The target is the autoinducer 2-degrading protein LsrG from Alphaproteobacteria.

Target sequence: MFVVTVEVVLKEDVIEELRSAFLAMDKASAEEAGCIKYVSSADVHDPRIIRIYEEWESMDALTLHFKTPHMTEFQKVFASVEASSMQAKVYEISRELPFPN

Starting antibody Fv, with heavy (HC) and light (LC) chains each numbered sequentially: VH: DVQLQESGPGLVKPSQSLSLTCSVTGYSPNLIYFDSWIRQFPGNKLEWMGYIIGESDTEFNPSLKSRFSITRDTSKNQFFLKLNSVTTEDTATYYCTRNTVFTPYFEFWGQGTSVTVSS VL: DIQLTQTTSSLSASLGDRVTISCRASQDIDDYLNWYQQKPDGTVKLLIYYASKLASGVPSRFTASGSGRDYSLAISNLEQEDIATYFCQQSYSELLTFGGGTKLEIK

Every structure and binding outcome here is computed, not measured.

Do HC Gly54Phe, Asp57His and Pro104Asn make predicted binding tighter, looser or the same? Much tighter, so this design becomes the parent. In CDR-H2, Gly54 had no steady contact, whereas Phe54 nestles against target Met59, Leu62, Phe66 and Val90. His57 trades a salt bridge with target Lys67 for a hydrogen bond to Asp60, and Asn104 only grazes the target. Covering that hydrophobic patch plausibly helps, though the changes are not tested separately.

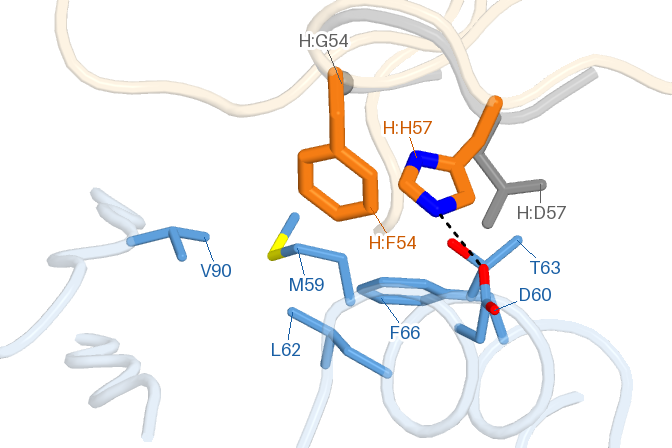
HC Gly54Phe and Asp57His by target Met59, Asp60, Leu62 and Phe66, with old side chains gray, new ones orange and target residues blue. In every panel, a dashed line is a polar contact in that particular model; the text follows the consensus of the predictions, so the two can differ.

Is predicted binding lower or higher after HC Pro29Lys, Phe34Tyr and Asn104Gly? Far lower, and no reliable pose emerges. Of the replaced residues, only Phe34 leans firmly on the target, at Phe66, where an added hydroxyl may be unwelcome.

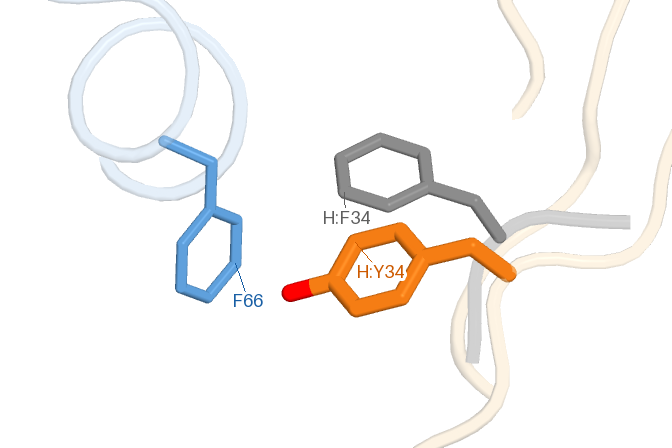
HC Phe34Tyr beside target Phe66.

True or false: LC Tyr32Thr, Tyr49Leu and Tyr50Glu would boost predicted affinity? False; it stays about level, and the parent stands. Thr32 loses the tyrosine's hydrogen bonds to target Thr72 and Glu73, Leu49 still touches Ala79, and Glu50 keeps Lys76 but leaves Gln75 and Ala79. A new backbone hydrogen bond between HC Thr103 and target Gln75 may partly compensate.

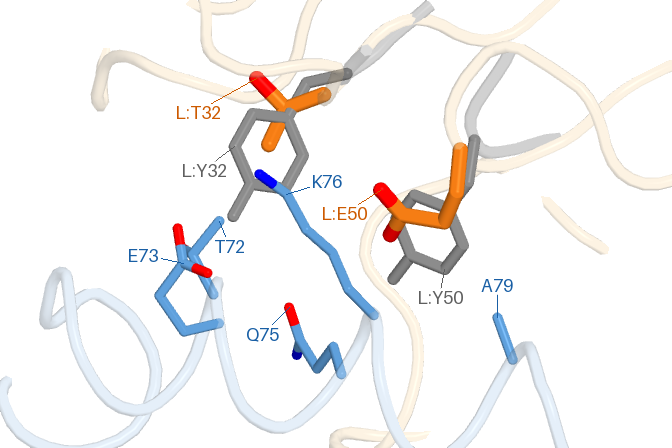
LC Tyr32Thr and Tyr50Glu near target Thr72, Glu73 and Lys76.

Would HC Pro29Lys, Asn99Arg and Thr103Ser, with LC Tyr92Lys, cost some predicted binding? No, the design gains and becomes the parent. Ser103 brushes target Gln75 as threonine did, and the other positions have no steady contact before or after. LC Lys53 now reaches target Ser80, but the contacts do not really explain the gain.

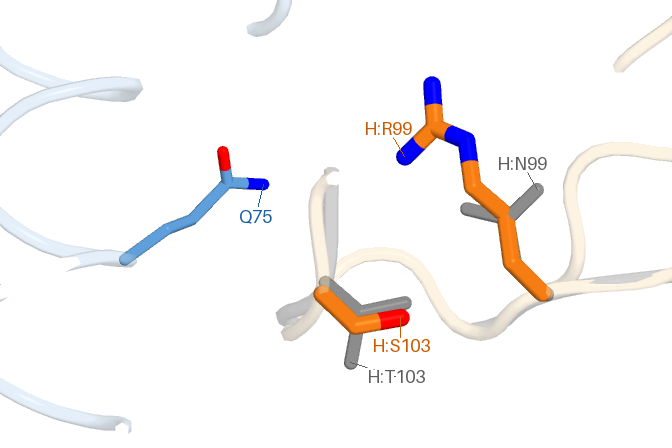
HC Thr103Ser and Asn99Arg with target Gln75.

What is the predicted verdict on HC Glu59Asp with LC Glu94Asp: tighter, looser or the same? About the same, so neither is kept. Both glutamates form salt bridges with target Lys67. After shortening, Asp59 keeps its bridge while Asp94 hardly reaches, suggesting that one bridge can suffice.

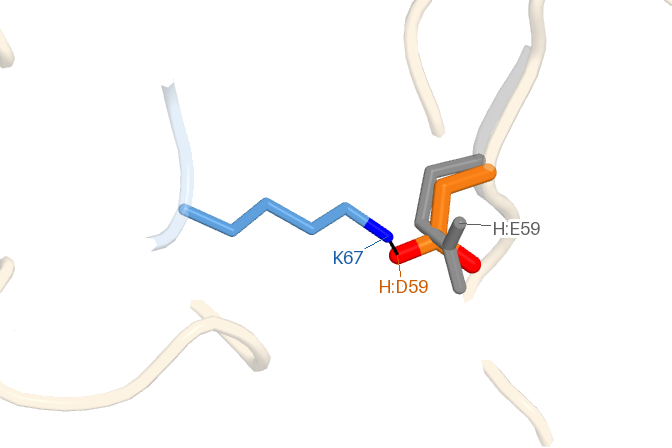
HC Glu59Asp beside target Lys67.

Does modelled binding fall or rise with HC Asn30His and LC Tyr50Asn? It falls. His30 preserves the asparagine's hydrogen bonds to target Ala88 and Lys89, but Asn50 touches only Lys76, giving up Gln75 and Ala79. HC His57 also loses its bond to target Asp60. Since Glu50 shed the same contacts in a level design, the smaller side chain is an uncertain explanation.

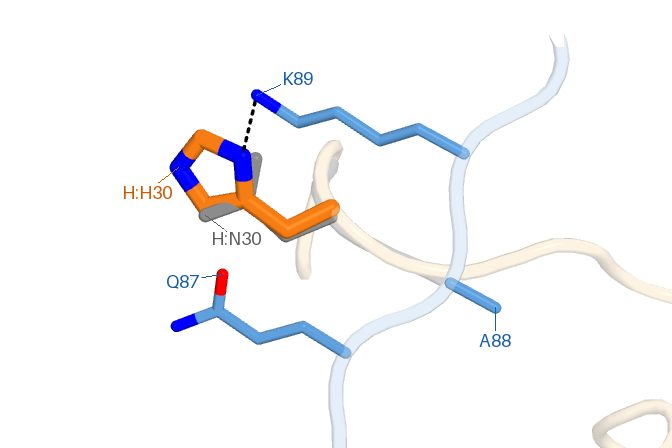
HC Asn30His along target Gln87, Ala88 and Lys89.

Would HC Ile32Glu and Ser103Pro, with LC Tyr32Asn, raise predicted affinity? No, it drops sharply. HC Ile32 lies along target strand residues Ala88 to Val90, whereas glutamate scarcely touches Ala88, and nearby HC Asn30 loses its hydrogen bonds. A charge probably suits this partly nonpolar surface poorly. LC Asn32 also lets go of target Glu73 and Lys76, while Pro103 still skims Gln75.

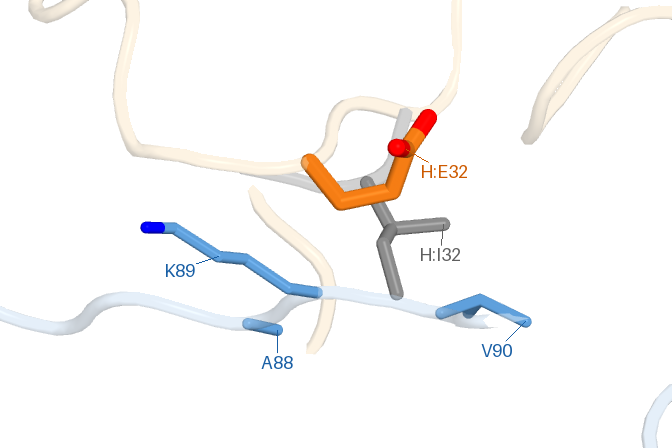
HC Ile32Glu by target Ala88, Lys89 and Val90.

True or false: HC Asn30Gln, Leu31Phe and Ile32Trp, with LC Tyr50Glu, would weaken predicted binding? True, severely, and the complex cannot be modelled with confidence. The parent's three CDR-H1 residues follow the target strand from Met86 to Val90, so enlarging them all may crowd it.

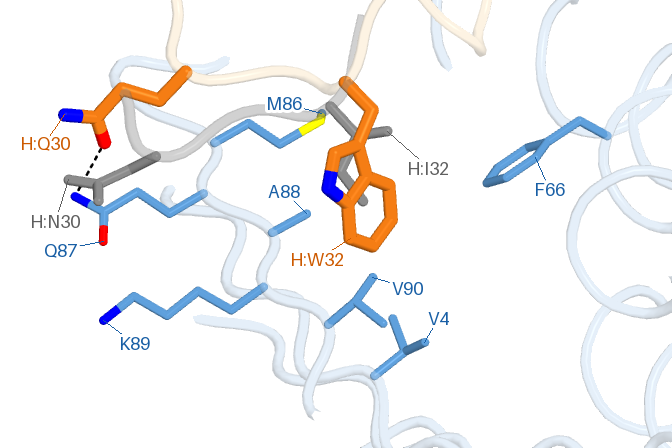
HC Asn30Gln and Ile32Trp near target Met86 through Val90.

Is binding predicted to be tighter, looser or unchanged with HC Phe102Ile and LC Glu94Arg? Much looser. At the tip of CDR-H3, Phe102 sits among target Val6, Phe78, Met86 and Ala88. Isoleucine picks up Phe74 but loses Val6 and Ala88. Arg94 meanwhile replaces a salt bridge with a positive charge beside target Lys67, so both poorer fit and repulsion could contribute.

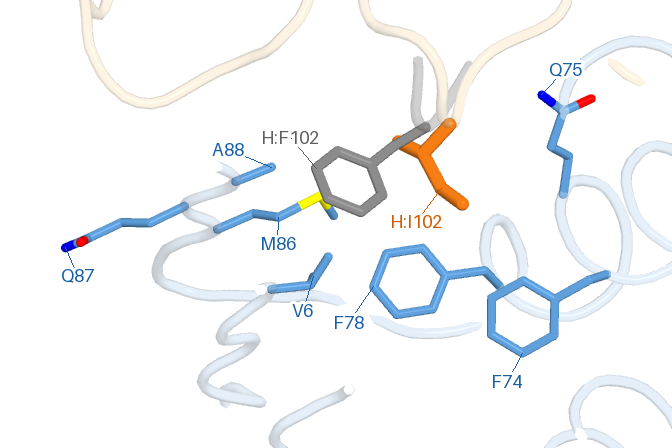
HC Phe102Ile among target Val6, Phe74, Phe78 and Met86.

Do HC Phe102Met and LC Tyr32Phe leave predicted binding lower or higher? Lower. Like isoleucine, methionine touches target Phe74 and misses Val6 and Ala88, hinting that this pocket prefers a flat ring. Phe32, lacking a hydroxyl, loses the hydrogen bond to target Glu73, and HC Asn30 parts from target Lys89.

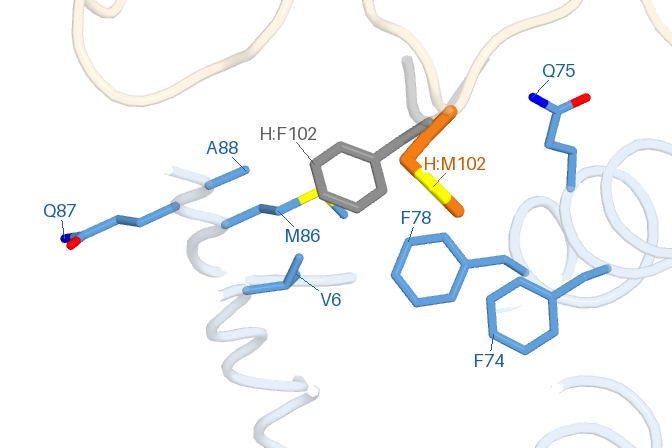
HC Phe102Met among target Val6, Phe74, Phe78 and Met86.

True or false: HC Asn30Ile and Phe102Tyr, with LC Asp30Asn and Tyr50Lys, would improve computed affinity? False; it falls steeply, and the antibody docks differently. HC Ile30 and LC Asn30 make no steady contact, Tyr102 moves to target Leu18, Ser80 and Val81, and Lys50 grazes Glu16. With several anchors altered together, no single cause stands out.

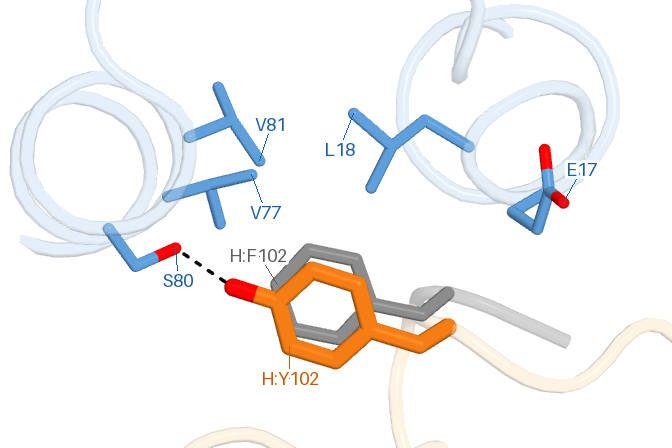
HC Phe102Tyr near target Leu18, Ser80 and Val81, with the old binder laid onto the new pose.

Would HC Asn30His, Ile32Lys and Tyr51Leu sacrifice predicted binding? Yes, a great deal, leaving no trustworthy pose. His30 kept its strand contacts earlier, and Tyr51 only skims target Lys67. Suspicion therefore falls on Lys32, which replaces a hydrophobic contact with a positive charge near target Lys89.

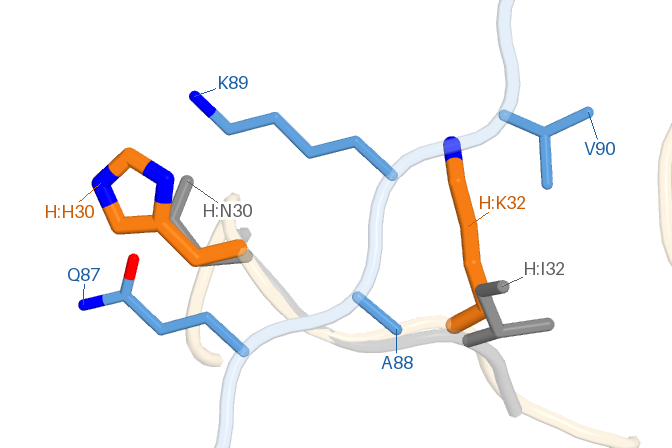
HC Asn30His and Ile32Lys by target Gln87 through Val90.

How does the prediction go for HC Leu31Ile, Phe34Tyr and Phe54His: tighter, looser or the same? Far looser. His54 holds target Met59 but abandons Leu62, Phe66 and Val90, and Tyr34 all but leaves Phe66. Ile31 swaps packing on target Met86 and Gln87 for a backbone bond to Ala88. More polar rings seem ill suited to the hydrophobic patch.

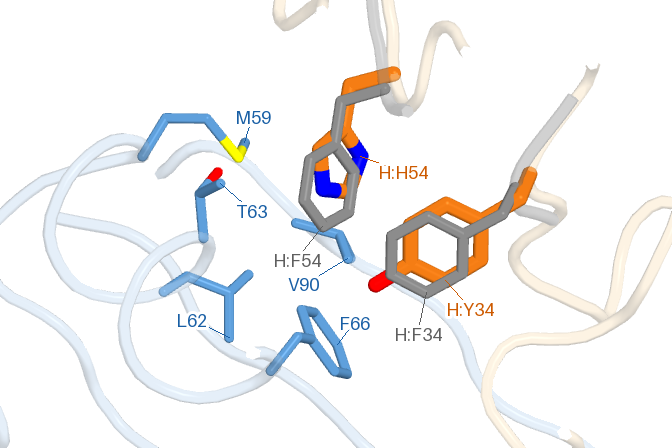
HC Phe54His and Phe34Tyr near target Met59, Leu62, Phe66 and Val90.

Is expected binding lower or higher after HC Leu31Phe and Ile53Val? Lower. Phe31 keeps target Met86 but loses Gln87, and the shorter Val53 gives up light contact with Thr63 and Phe66. Either small loss of fit could matter.

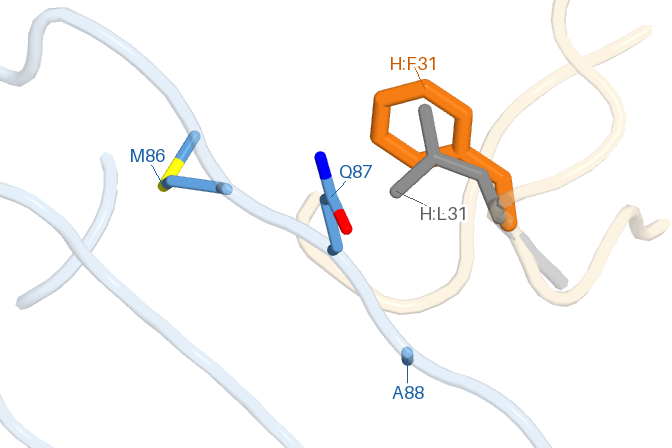
HC Leu31Phe beside target Met86, Gln87 and Ala88.

True or false: HC Val101Ile with LC Tyr49Lys would boost predicted affinity? True, it goes up, and this design becomes the parent. Ile101 retains valine's contact with target Phe66 and its backbone hydrogen bond to Gln75, while framework Lys49 still rests on Ala79. The extra carbon may fit more snugly against Phe66, but the contacts reveal no clear cause.

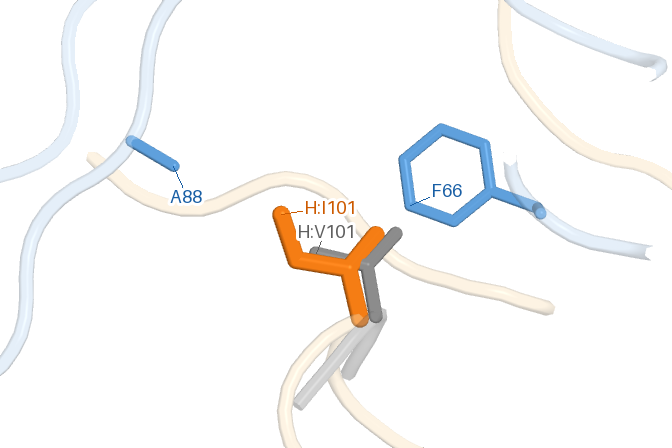
HC Val101Ile near target Phe66 and Ala88.

Would HC Glu59Tyr and Phe102Tyr cost predicted binding? Yes, heavily. Tyr59 cannot form the salt bridge with target Lys67. Tyr102 stays in the pocket, losing target Val8 and gaining Met71 and Phe74, but it brings a hydroxyl into nonpolar surroundings, where burial is probably costly.

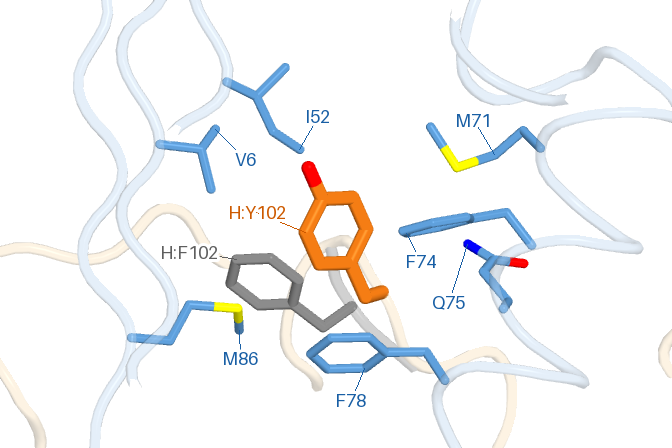
HC Phe102Tyr among target Val6, Met71, Phe74, Phe78 and Met86.

The best design, predicted to bind far better than the start, carries HC Pro29Lys, Gly54Phe, Asp57His, Asn99Arg, Val101Ile, Thr103Ser and Pro104Asn, plus LC Tyr49Lys and Tyr92Lys.

Final sequence: VH: DVQLQESGPGLVKPSQSLSLTCSVTGYSKNLIYFDSWIRQFPGNKLEWMGYIIFESHTEFNPSLKSRFSITRDTSKNQFFLKLNSVTTEDTATYYCTRRTIFSNYFEFWGQGTSVTVSS VL: DIQLTQTTSSLSASLGDRVTISCRASQDIDDYLNWYQQKPDGTVKLLIKYASKLASGVPSRFTASGSGRDYSLAISNLEQEDIATYFCQQSKSELLTFGGGTKLEIK

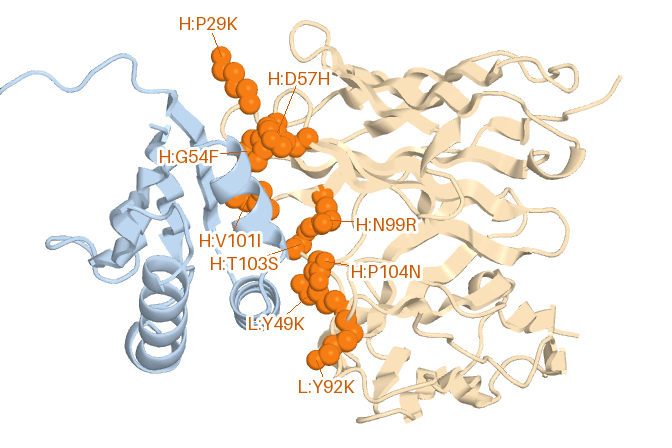
The final complex, with the target pale blue, the binder pale orange and changed side chains as orange spheres.

The predictions favor hydrophobic HC side chains at two sites: Phe54, Phe34 and Ile101 around target Phe66, and Phe102 in the pocket of target Val6, Val8, Phe78 and Met86. Along the target strand from Met86 to Val90, they favor a hydrogen-bonding Asn30 followed by aliphatic Leu31 and Ile32. Target Asp60 pairs with HC His57, and target Lys67 suits acids at HC 59 and LC 94. LC Tyr32 and Tyr50 cover the helix around target Lys76, though they appear more replaceable.

Because changes come in groups, the cautions are inferences: avoid charge or extra bulk at HC 32, polar rings at HC 34, 54 and 102, aliphatic substitutes for Phe102, and positive charge facing target Lys67.